Mutating an antibody against a BolA-like protein

The target is a BolA-like protein from Thiotrichales: MTKEQLKDILENSLKNCSADVQSDDNVHFSATIIAEEFNDMPSKVKRQQLVYSKINKYILSGELHAIAMKTIATNEVK

The starting antibody Fv, numbered sequentially along each chain: VH: QVQLVQSGAEVKKPGASVKVSCKAFGYTFLVAKIHWVRQAPGQGLEWVGWINPFFGTTRYAQKFQGRVTMTRDTSISTAYMELSRLRSDDTAVYYCARLGGNYGIPYSSWGQGTMVTVSS VL: DIQMTQSPSSVSASVGDRVTIACQASQYDPNNLNWYQQRPGKAPQLLIYADDNLESGVPSRFSGSGSGTDFTLTINSLQPEDFATYYCQQKYFGILTFGGGTKLEIK

Modelled complex:
């Protein structure tokens, strides 16, 4: 999996989502994820659980080994 | 209400560059991509690329790769598109647009267009 | 690599007619096909999003449908204000592609 593929998967999985994805090895990723879907989710843990629910099949397939996330709701952007 | 206001018409010679601005009003500039789409006289719409204002990241259509640069100034909610090494077939109206996504609530807001004429 | 084939390139019709415009994408990507209307001298306006959803304020005489890579815009009772050019557009892995356009002219 490439960082551009993961970025597109994330942006297509969440309501009004923008993502920046970084990886040096295409198996360990870090992502900053901004989504409108987080506006009703103040808990960072719940936000990460939602993201994991959308990408779990890629983790199970081994295409994605690890992802570190920073989650931002669109209403938290000034 | 959402509004995108573009800079005025430009007349350029072949080989020059043009930089078009697009100022956003009525929404949080950082949360949506700004797309650039052009239309030559009597022709169809052609996607040039987008910029993500939050991250400053860009994507360009292959045809424009190496000649286009998209930037933004977040302090004034303004996006820019610069096209270099202009030729006569770059003559077109250039639109900036906030185009909605495939998932979620879409929105479509277009600037008024900027005519760029490339002639000797 | 996305290519959009839109047909016909033009169509002549009368007020009250039913008009159908076709668009074929080279890549399957559900819920990523949009339709735009462009009147002469104006910026395009979104008409249909995510294959078959009407944008707010769009009259119900417009409808979108699609299956696989084949998509259709239908106008069920053509009105004078519907004479414009129509574009399909698809997003695929961050790349946008417009169809060639269909000019709808009054007969």

All structures and binding effects described here are predicted by computer rather than measured in a lab.

Q: If the heavy F54V variant were made, would it lose grip on the target?

A: Yes, its predicted grip would loosen greatly. In the parent, heavy F54 in CDR-H2 rests against the hydrophobic target residues I34 and V77. With valine there, the antibody cannot be placed reliably on the target. Valine is also hydrophobic, but probably too short to cover this patch. The starting design remains the parent.

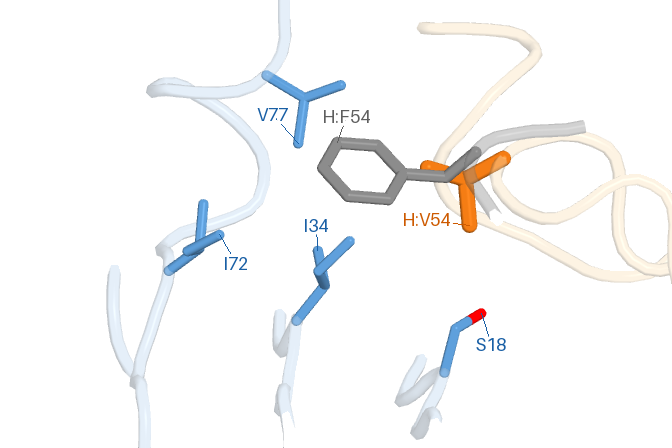
Heavy F54V, with the old side chain gray, the new one orange, and target S18, I34, I72 and V77 blue. These views use one predicted model apiece and draw its polar contacts as dashes; only those that persist from model to model count as bonds in the text.

Q: Does heavy F55L + Y103F + I105N favour binding or disfavour it?

A: It strongly disfavours predicted binding. In the parent, heavy F55 lies across target S18, A19, D20, T32 and I34, heavy Y103 leans on target S13, L14 and K15, and heavy I105 grazes target N16. The variant has no dependable bound structure. Losing the broad ring at heavy 55 is a plausible cause, but the mutations cannot be separated.

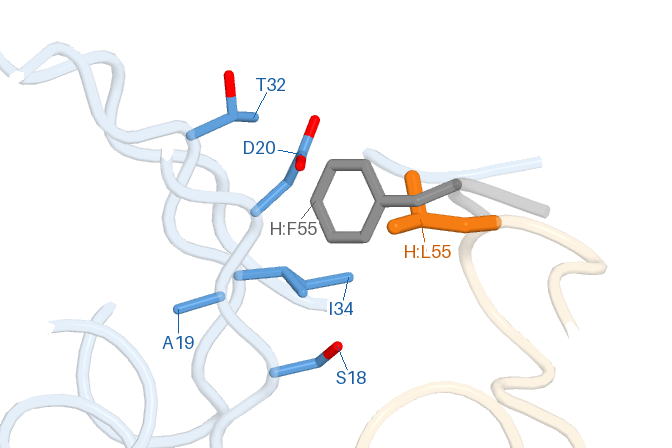
Heavy F55L beside target S18, A19, D20, T32 and I34.

Q: Judge the heavy F55Y variant: does binding to the target drop?

A: Yes, predicted binding drops steeply. Tyrosine adds only a hydroxyl to the ring lying across the target's strands, yet no convincing complex forms. That hydroxyl may lack room, or be buried without a hydrogen-bond partner.

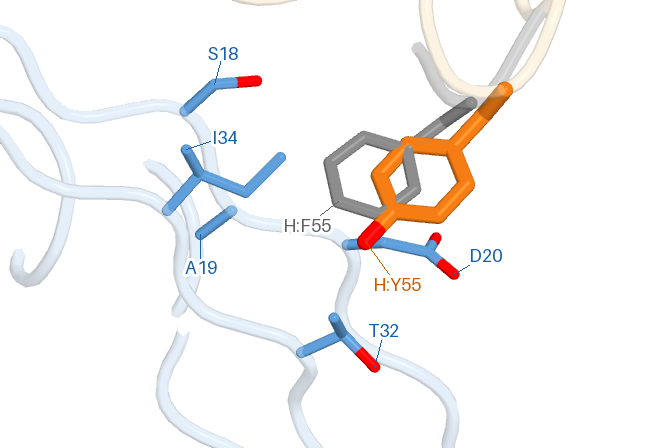
Heavy F55Y with target S18, A19, D20, T32 and I34.

Q: If the heavy Y103G variant were made, would it lose grip on the target?

A: No, its modelled grip would tighten. The CDR-H3 tyrosine sits against target S13, L14 and K15, while glycine makes no lasting contact. Elsewhere, heavy K33 is no longer close to the similarly positive target K7. Less repulsion or a more flexible loop may outweigh the lost packing. This variant becomes the parent.

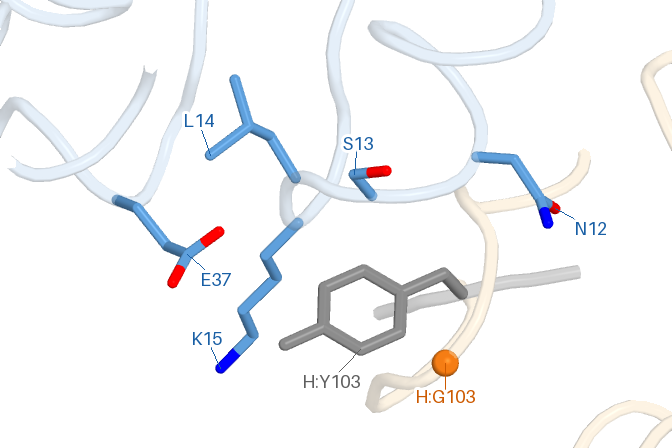
Heavy Y103G near target N12, S13, L14 and K15.

Q: Does heavy R59N favour binding or disfavour it?

A: It disfavours it, by prediction. In the new parent, heavy R59 in CDR-H2 forms a salt bridge with target D8. Asparagine is shorter and uncharged and does not engage the target, so the missing charge pair is the likely cost.

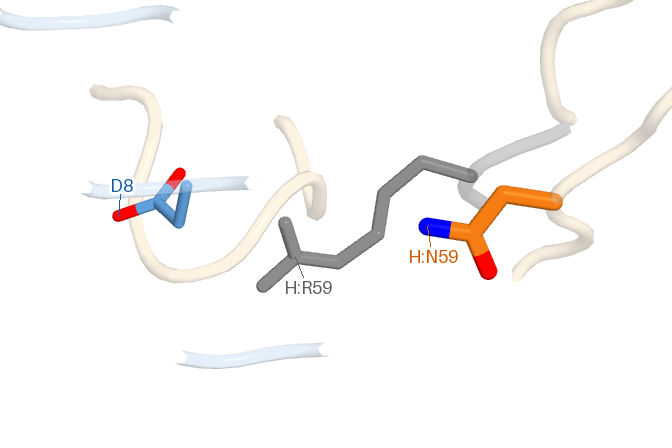
Heavy R59N and target D8.

Q: Judge the heavy L30N + heavy G101H + light F93Y variant: does binding drop?

A: Yes, computed binding drops sharply. In the parent, heavy L30 touches target V77, the backbone of heavy G101 hydrogen-bonds to target N16, and light F93 rests on target D8. The variant settles into no clear binding arrangement. A polar group beside the target valine could hurt, as could extra bulk in CDR-H3, but neither is tested alone here.

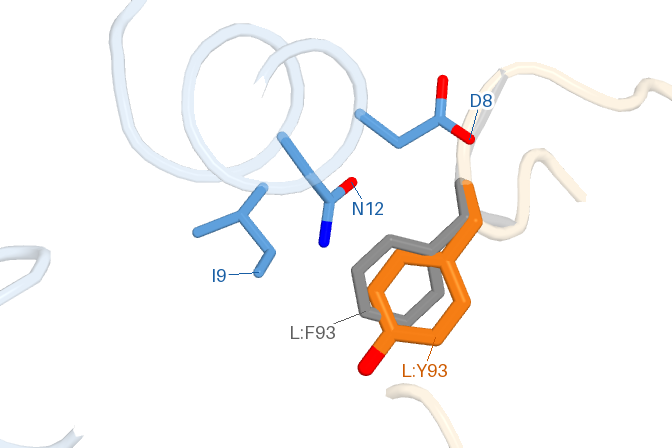
Light F93Y near target D8, I9 and N12, with the variant laid onto the parent's pose.

Q: If the heavy V31L variant were made, would it lose grip on the target?

A: No, its grip is predicted to tighten. Both side chains contact target T74 and V77 from CDR-H1, but leucine reaches further and may fill the space better. Heavy N102 also trades its packing against target N12 for a hydrogen bond to the backbone of target E11. The mutation is carried forward.

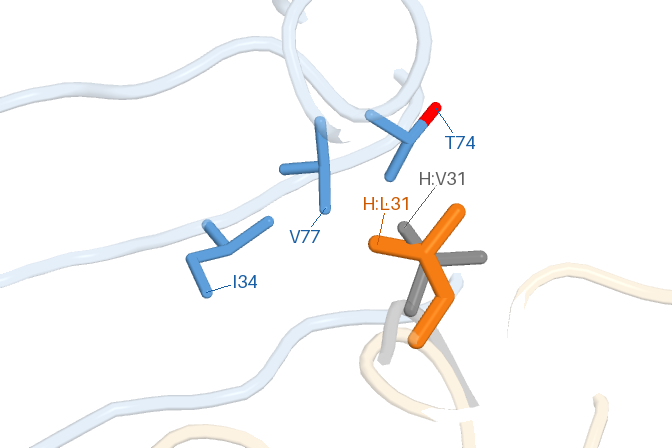
Heavy V31L beside target I34, T74 and V77.

Q: Does heavy N102H favour binding or disfavour it?

A: Neither, it seems from the prediction. Heavy N102 hydrogen-bonds to the backbone of target E11, and its own backbone pairs with that of target N16. Histidine instead lies against target N12, which perhaps offsets the lost bonds. The parent keeps its asparagine.

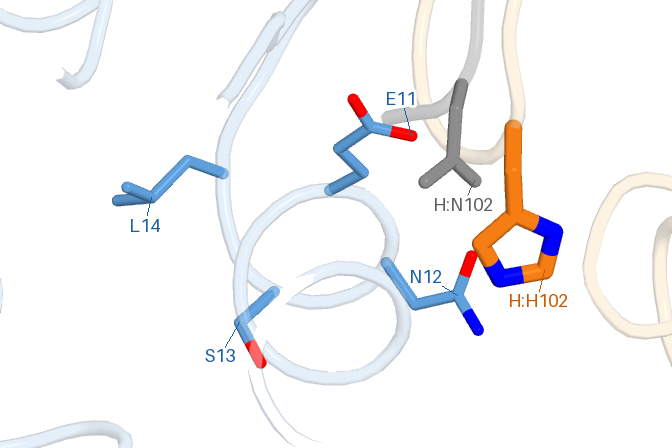
Heavy N102H with target E11, N12, S13 and L14.

Q: Judge the heavy F54I variant: does binding to the target drop?

A: Yes, predicted binding drops. Isoleucine still reaches target I34 and V77, and heavy N102 regains its packing against target N12. Together with the valine result, this suggests that hydrophobicity is not enough at heavy 54: a flat ring seems to fit better than a branched side chain.

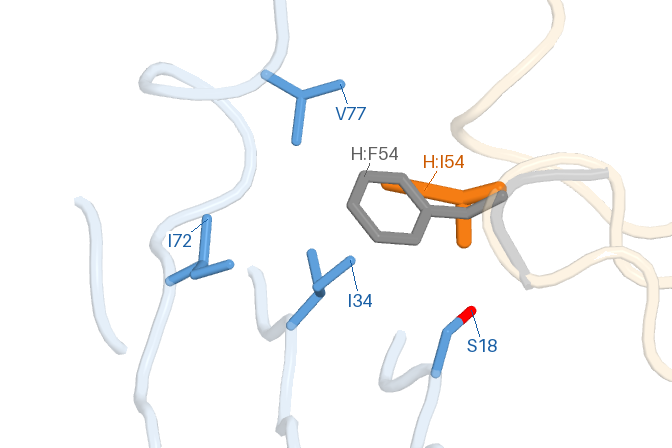
Heavy F54I among target S18, I34, I72 and V77.

Q: If the heavy T28N + heavy I105T + light N32Y variant were made, would it lose grip?

A: No, its computed grip would tighten. Heavy T28 only brushes target V77 and K78, whereas asparagine hydrogen-bonds to the V77 backbone. Heavy 105 loses a faint contact with target K15, and light 32 has no stable contact before or after, though neighbouring light N31 gains a hydrogen bond to target N12. Both new bonds may help, but no single mutation can take the credit. All three pass into the parent.

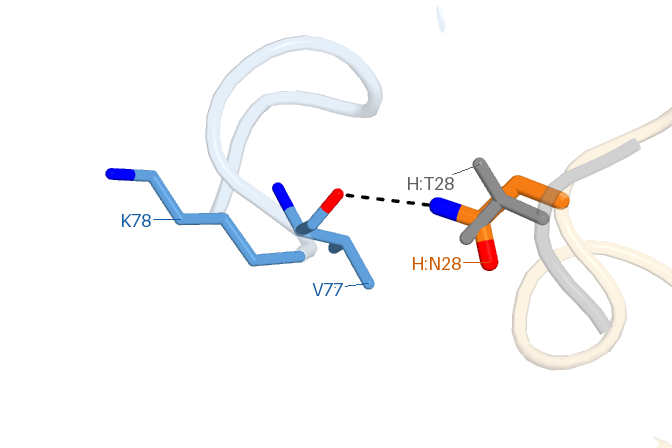
Heavy T28N beside target V77 and K78.

Q: Does heavy G101L + light K91H + light Y92S favour binding or disfavour it?

A: It heavily disfavours modelled binding. Heavy 101 still grazes target N16, light 91 keeps a faint contact with target D8 while losing one with N12, and light 92 remains unengaged. The clearest loss is the backbone hydrogen bond between heavy N102 and target N16. These modest changes do not fully explain so large a fall.

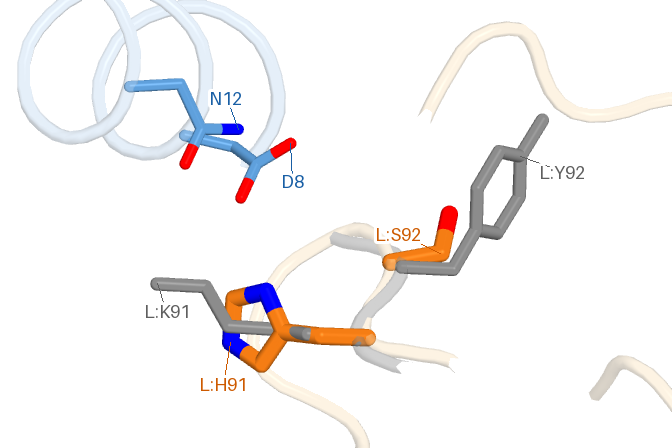
Light K91H + Y92S with target D8 and N12.

Q: Judge the heavy K33N + R59Q + Y107T variant: does binding drop?

A: Yes, it is predicted to drop. Replacing heavy K33 removes its salt bridge with target E11, along with an unfavourable approach to target K7 that has returned in this parent. Heavy 59 and 107 lose glancing contacts with target E4 and N16 respectively, and heavy N102 loses its backbone bond to target N16. The salt bridge is a reasonable suspect, though not the only one.

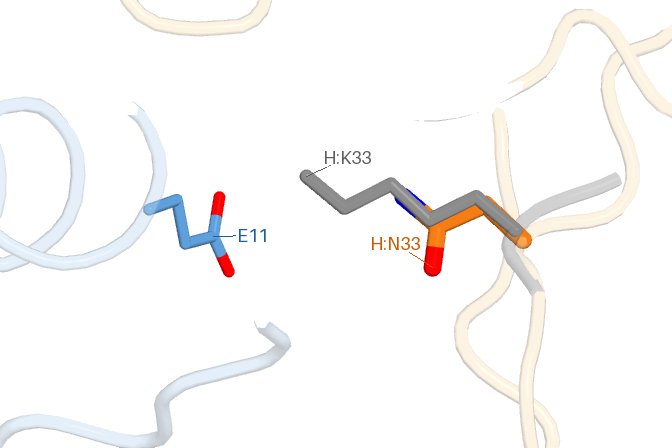
Heavy K33N and target E11.

Q: If the heavy N52A + heavy N102S + light G94R variant were made, would it lose grip?

A: Yes, its expected grip would loosen greatly. In the parent, heavy N52 hydrogen-bonds to target S18, heavy N102 bonds to target N12 and N16, and light G94 skims target D8. No trustworthy complex emerges for the variant. Alanine cannot make the side-chain bond, serine has less reach and arginine needs far more room than glycine, so any of them could contribute.

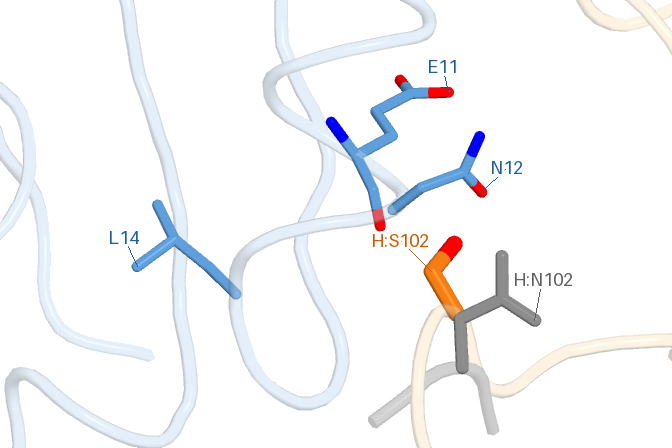
Heavy N102S near target E11, N12 and L14, with the variant laid onto the parent's pose.

Q: Does heavy F54Y + G101P + Y107P favour binding or disfavour it?

A: It disfavours computed binding. Tyrosine at heavy 54 keeps the contacts with target I34 and V77. Heavy 101 still brushes target N16, heavy 107 no longer does, and the backbone bond from heavy N102 to that residue disappears. The prolines may constrain CDR-H3 into a poorer shape, although a cost from the new hydroxyl cannot be excluded.

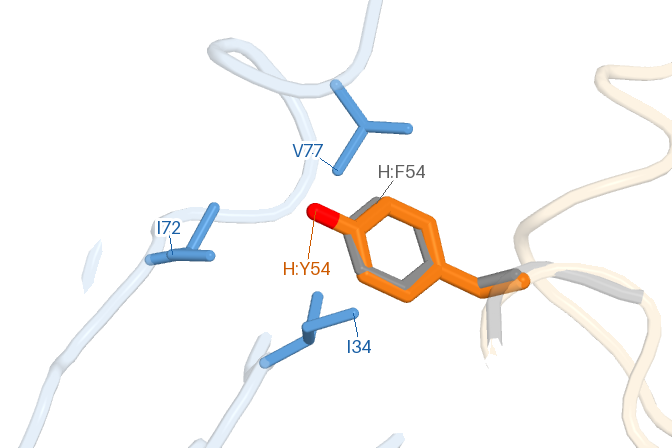
Heavy F54Y beside target I34, I72 and V77.

Q: Judge the heavy G101L + light N53K + light F93L variant: does binding drop?

A: No, predicted binding holds about steady. Light 93 keeps its contact with target Q5 but lets go of D8, light 53 stays out of the interface, and heavy 101 still skims target N16. Heavy N102 swaps its backbone pairing with target N16 for another hydrogen bond to the same backbone, which may soften the change. The parent stays as it is.

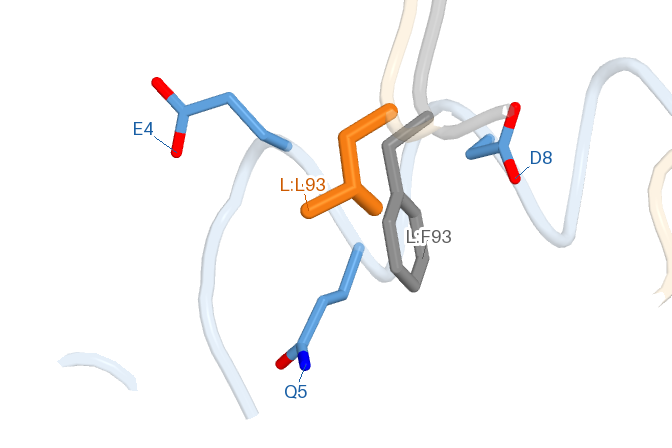
Light F93L with target E4, Q5 and D8.

Q: If heavy F55Y were made in the current parent, would it lose grip on the target?

A: Yes, its predicted grip would again loosen drastically. Heavy F55 still covers target S18, A19, D20, T32 and I34, and tyrosine again leaves the antibody without a credible placement. The same result in two backgrounds suggests that this site itself has little tolerance for the hydroxyl.

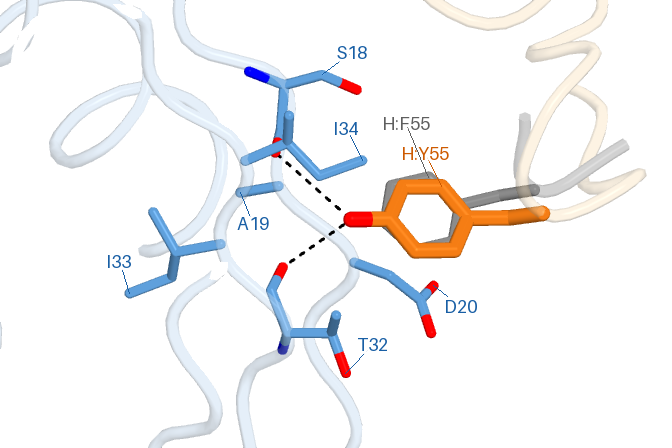
Heavy F55Y among target S18, A19, D20, T32, I33 and I34.

Q: Does heavy G101L alone favour binding or disfavour it?

A: It disfavours it in the prediction. Glycine lightly touches target N16, while leucine holds no contact. Hydrogen bonds also vanish between heavy N102 and target N16 and between light N31 and target N12. A side chain here may shift the loop, but context seems to matter, since the same mutation is tolerated alongside light N53K + F93L.

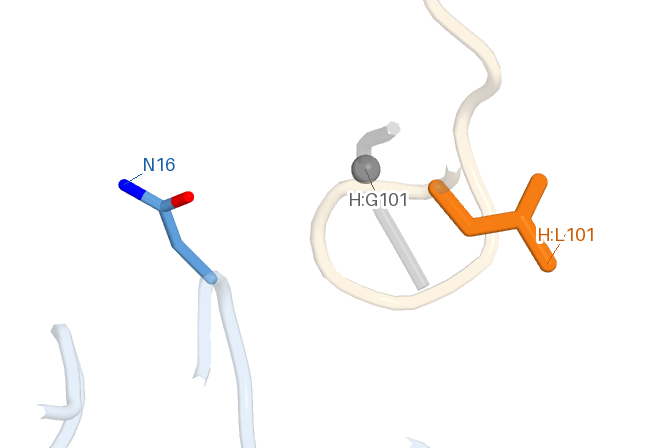
Heavy G101L and target N16.

Q: Judge the light F93G variant: does binding to the target drop?

A: No, modelled binding holds roughly steady. The CDR-L3 phenylalanine rests against target Q5 and D8, and glycine keeps only a trace of contact with D8. A hydrophobic ring apparently gains little from these polar helix residues. The mutation is not carried forward.

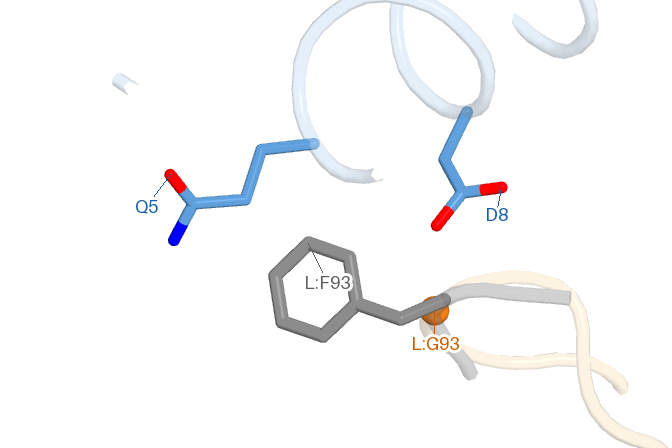
Light F93G beside target Q5 and D8.

The best design overall carries heavy T28N + V31L + Y103G + I105T and light N32Y: VH: QVQLVQSGAEVKKPGASVKVSCKAFGYNFLLAKIHWVRQAPGQGLEWVGWINPFFGTTRYAQKFQGRVTMTRDTSISTAYMELSRLRSDDTAVYYCARLGGNGGTPYSSWGQGTMVTVSS VL: DIQMTQSPSSVSASVGDRVTIACQASQYDPNYLNWYQQRPGKAPQLLIYADDNLESGVPSRFSGSGSGTDFTLTINSLQPEDFATYYCQQKYFGILTFGGGTKLEIK

It is predicted to bind far better than the starting antibody, with moderate confidence in the modelled interface.

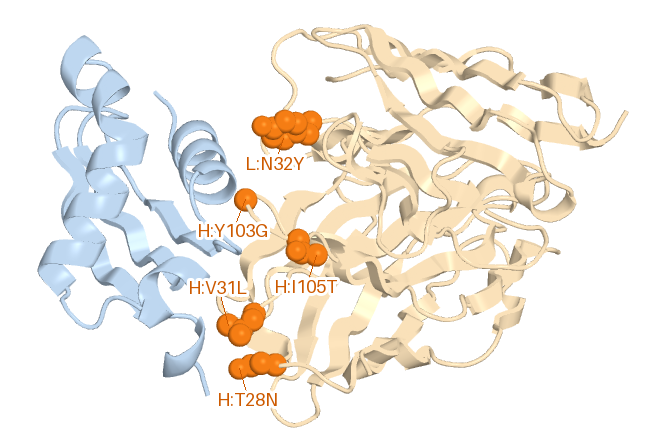
The whole final complex, with the target pale blue, the antibody pale orange and the side chains that differ from the start as orange spheres.

For this target, the predictions favour a hydrophobic centre built on phenylalanines at heavy 54 and 55, covering target I34, V77 and the strand surface around S18. Leucines at heavy 30 and 31 extend that cover over target V77 and T74.

Around that centre, the favoured design uses polar partners. Heavy N28 bonds to the backbone of target V77, heavy N52 to target S18, heavy N102 to target N12 and N16, and light N31 to target D8 and N12, while heavy K33 pairs with target E11. Their individual worth is less certain, and histidine does about as well at heavy 102. Glycine is preferred to tyrosine at heavy 103 and arginine to asparagine at heavy 59, whereas the ring at light 93 appears dispensable.

The predictions argue against tyrosine at heavy 55 and against valine or isoleucine at heavy 54. They also favour keeping glycine at heavy 101, and avoiding changes that break the backbone bond between heavy N102 and target N16 without offering a contact in return.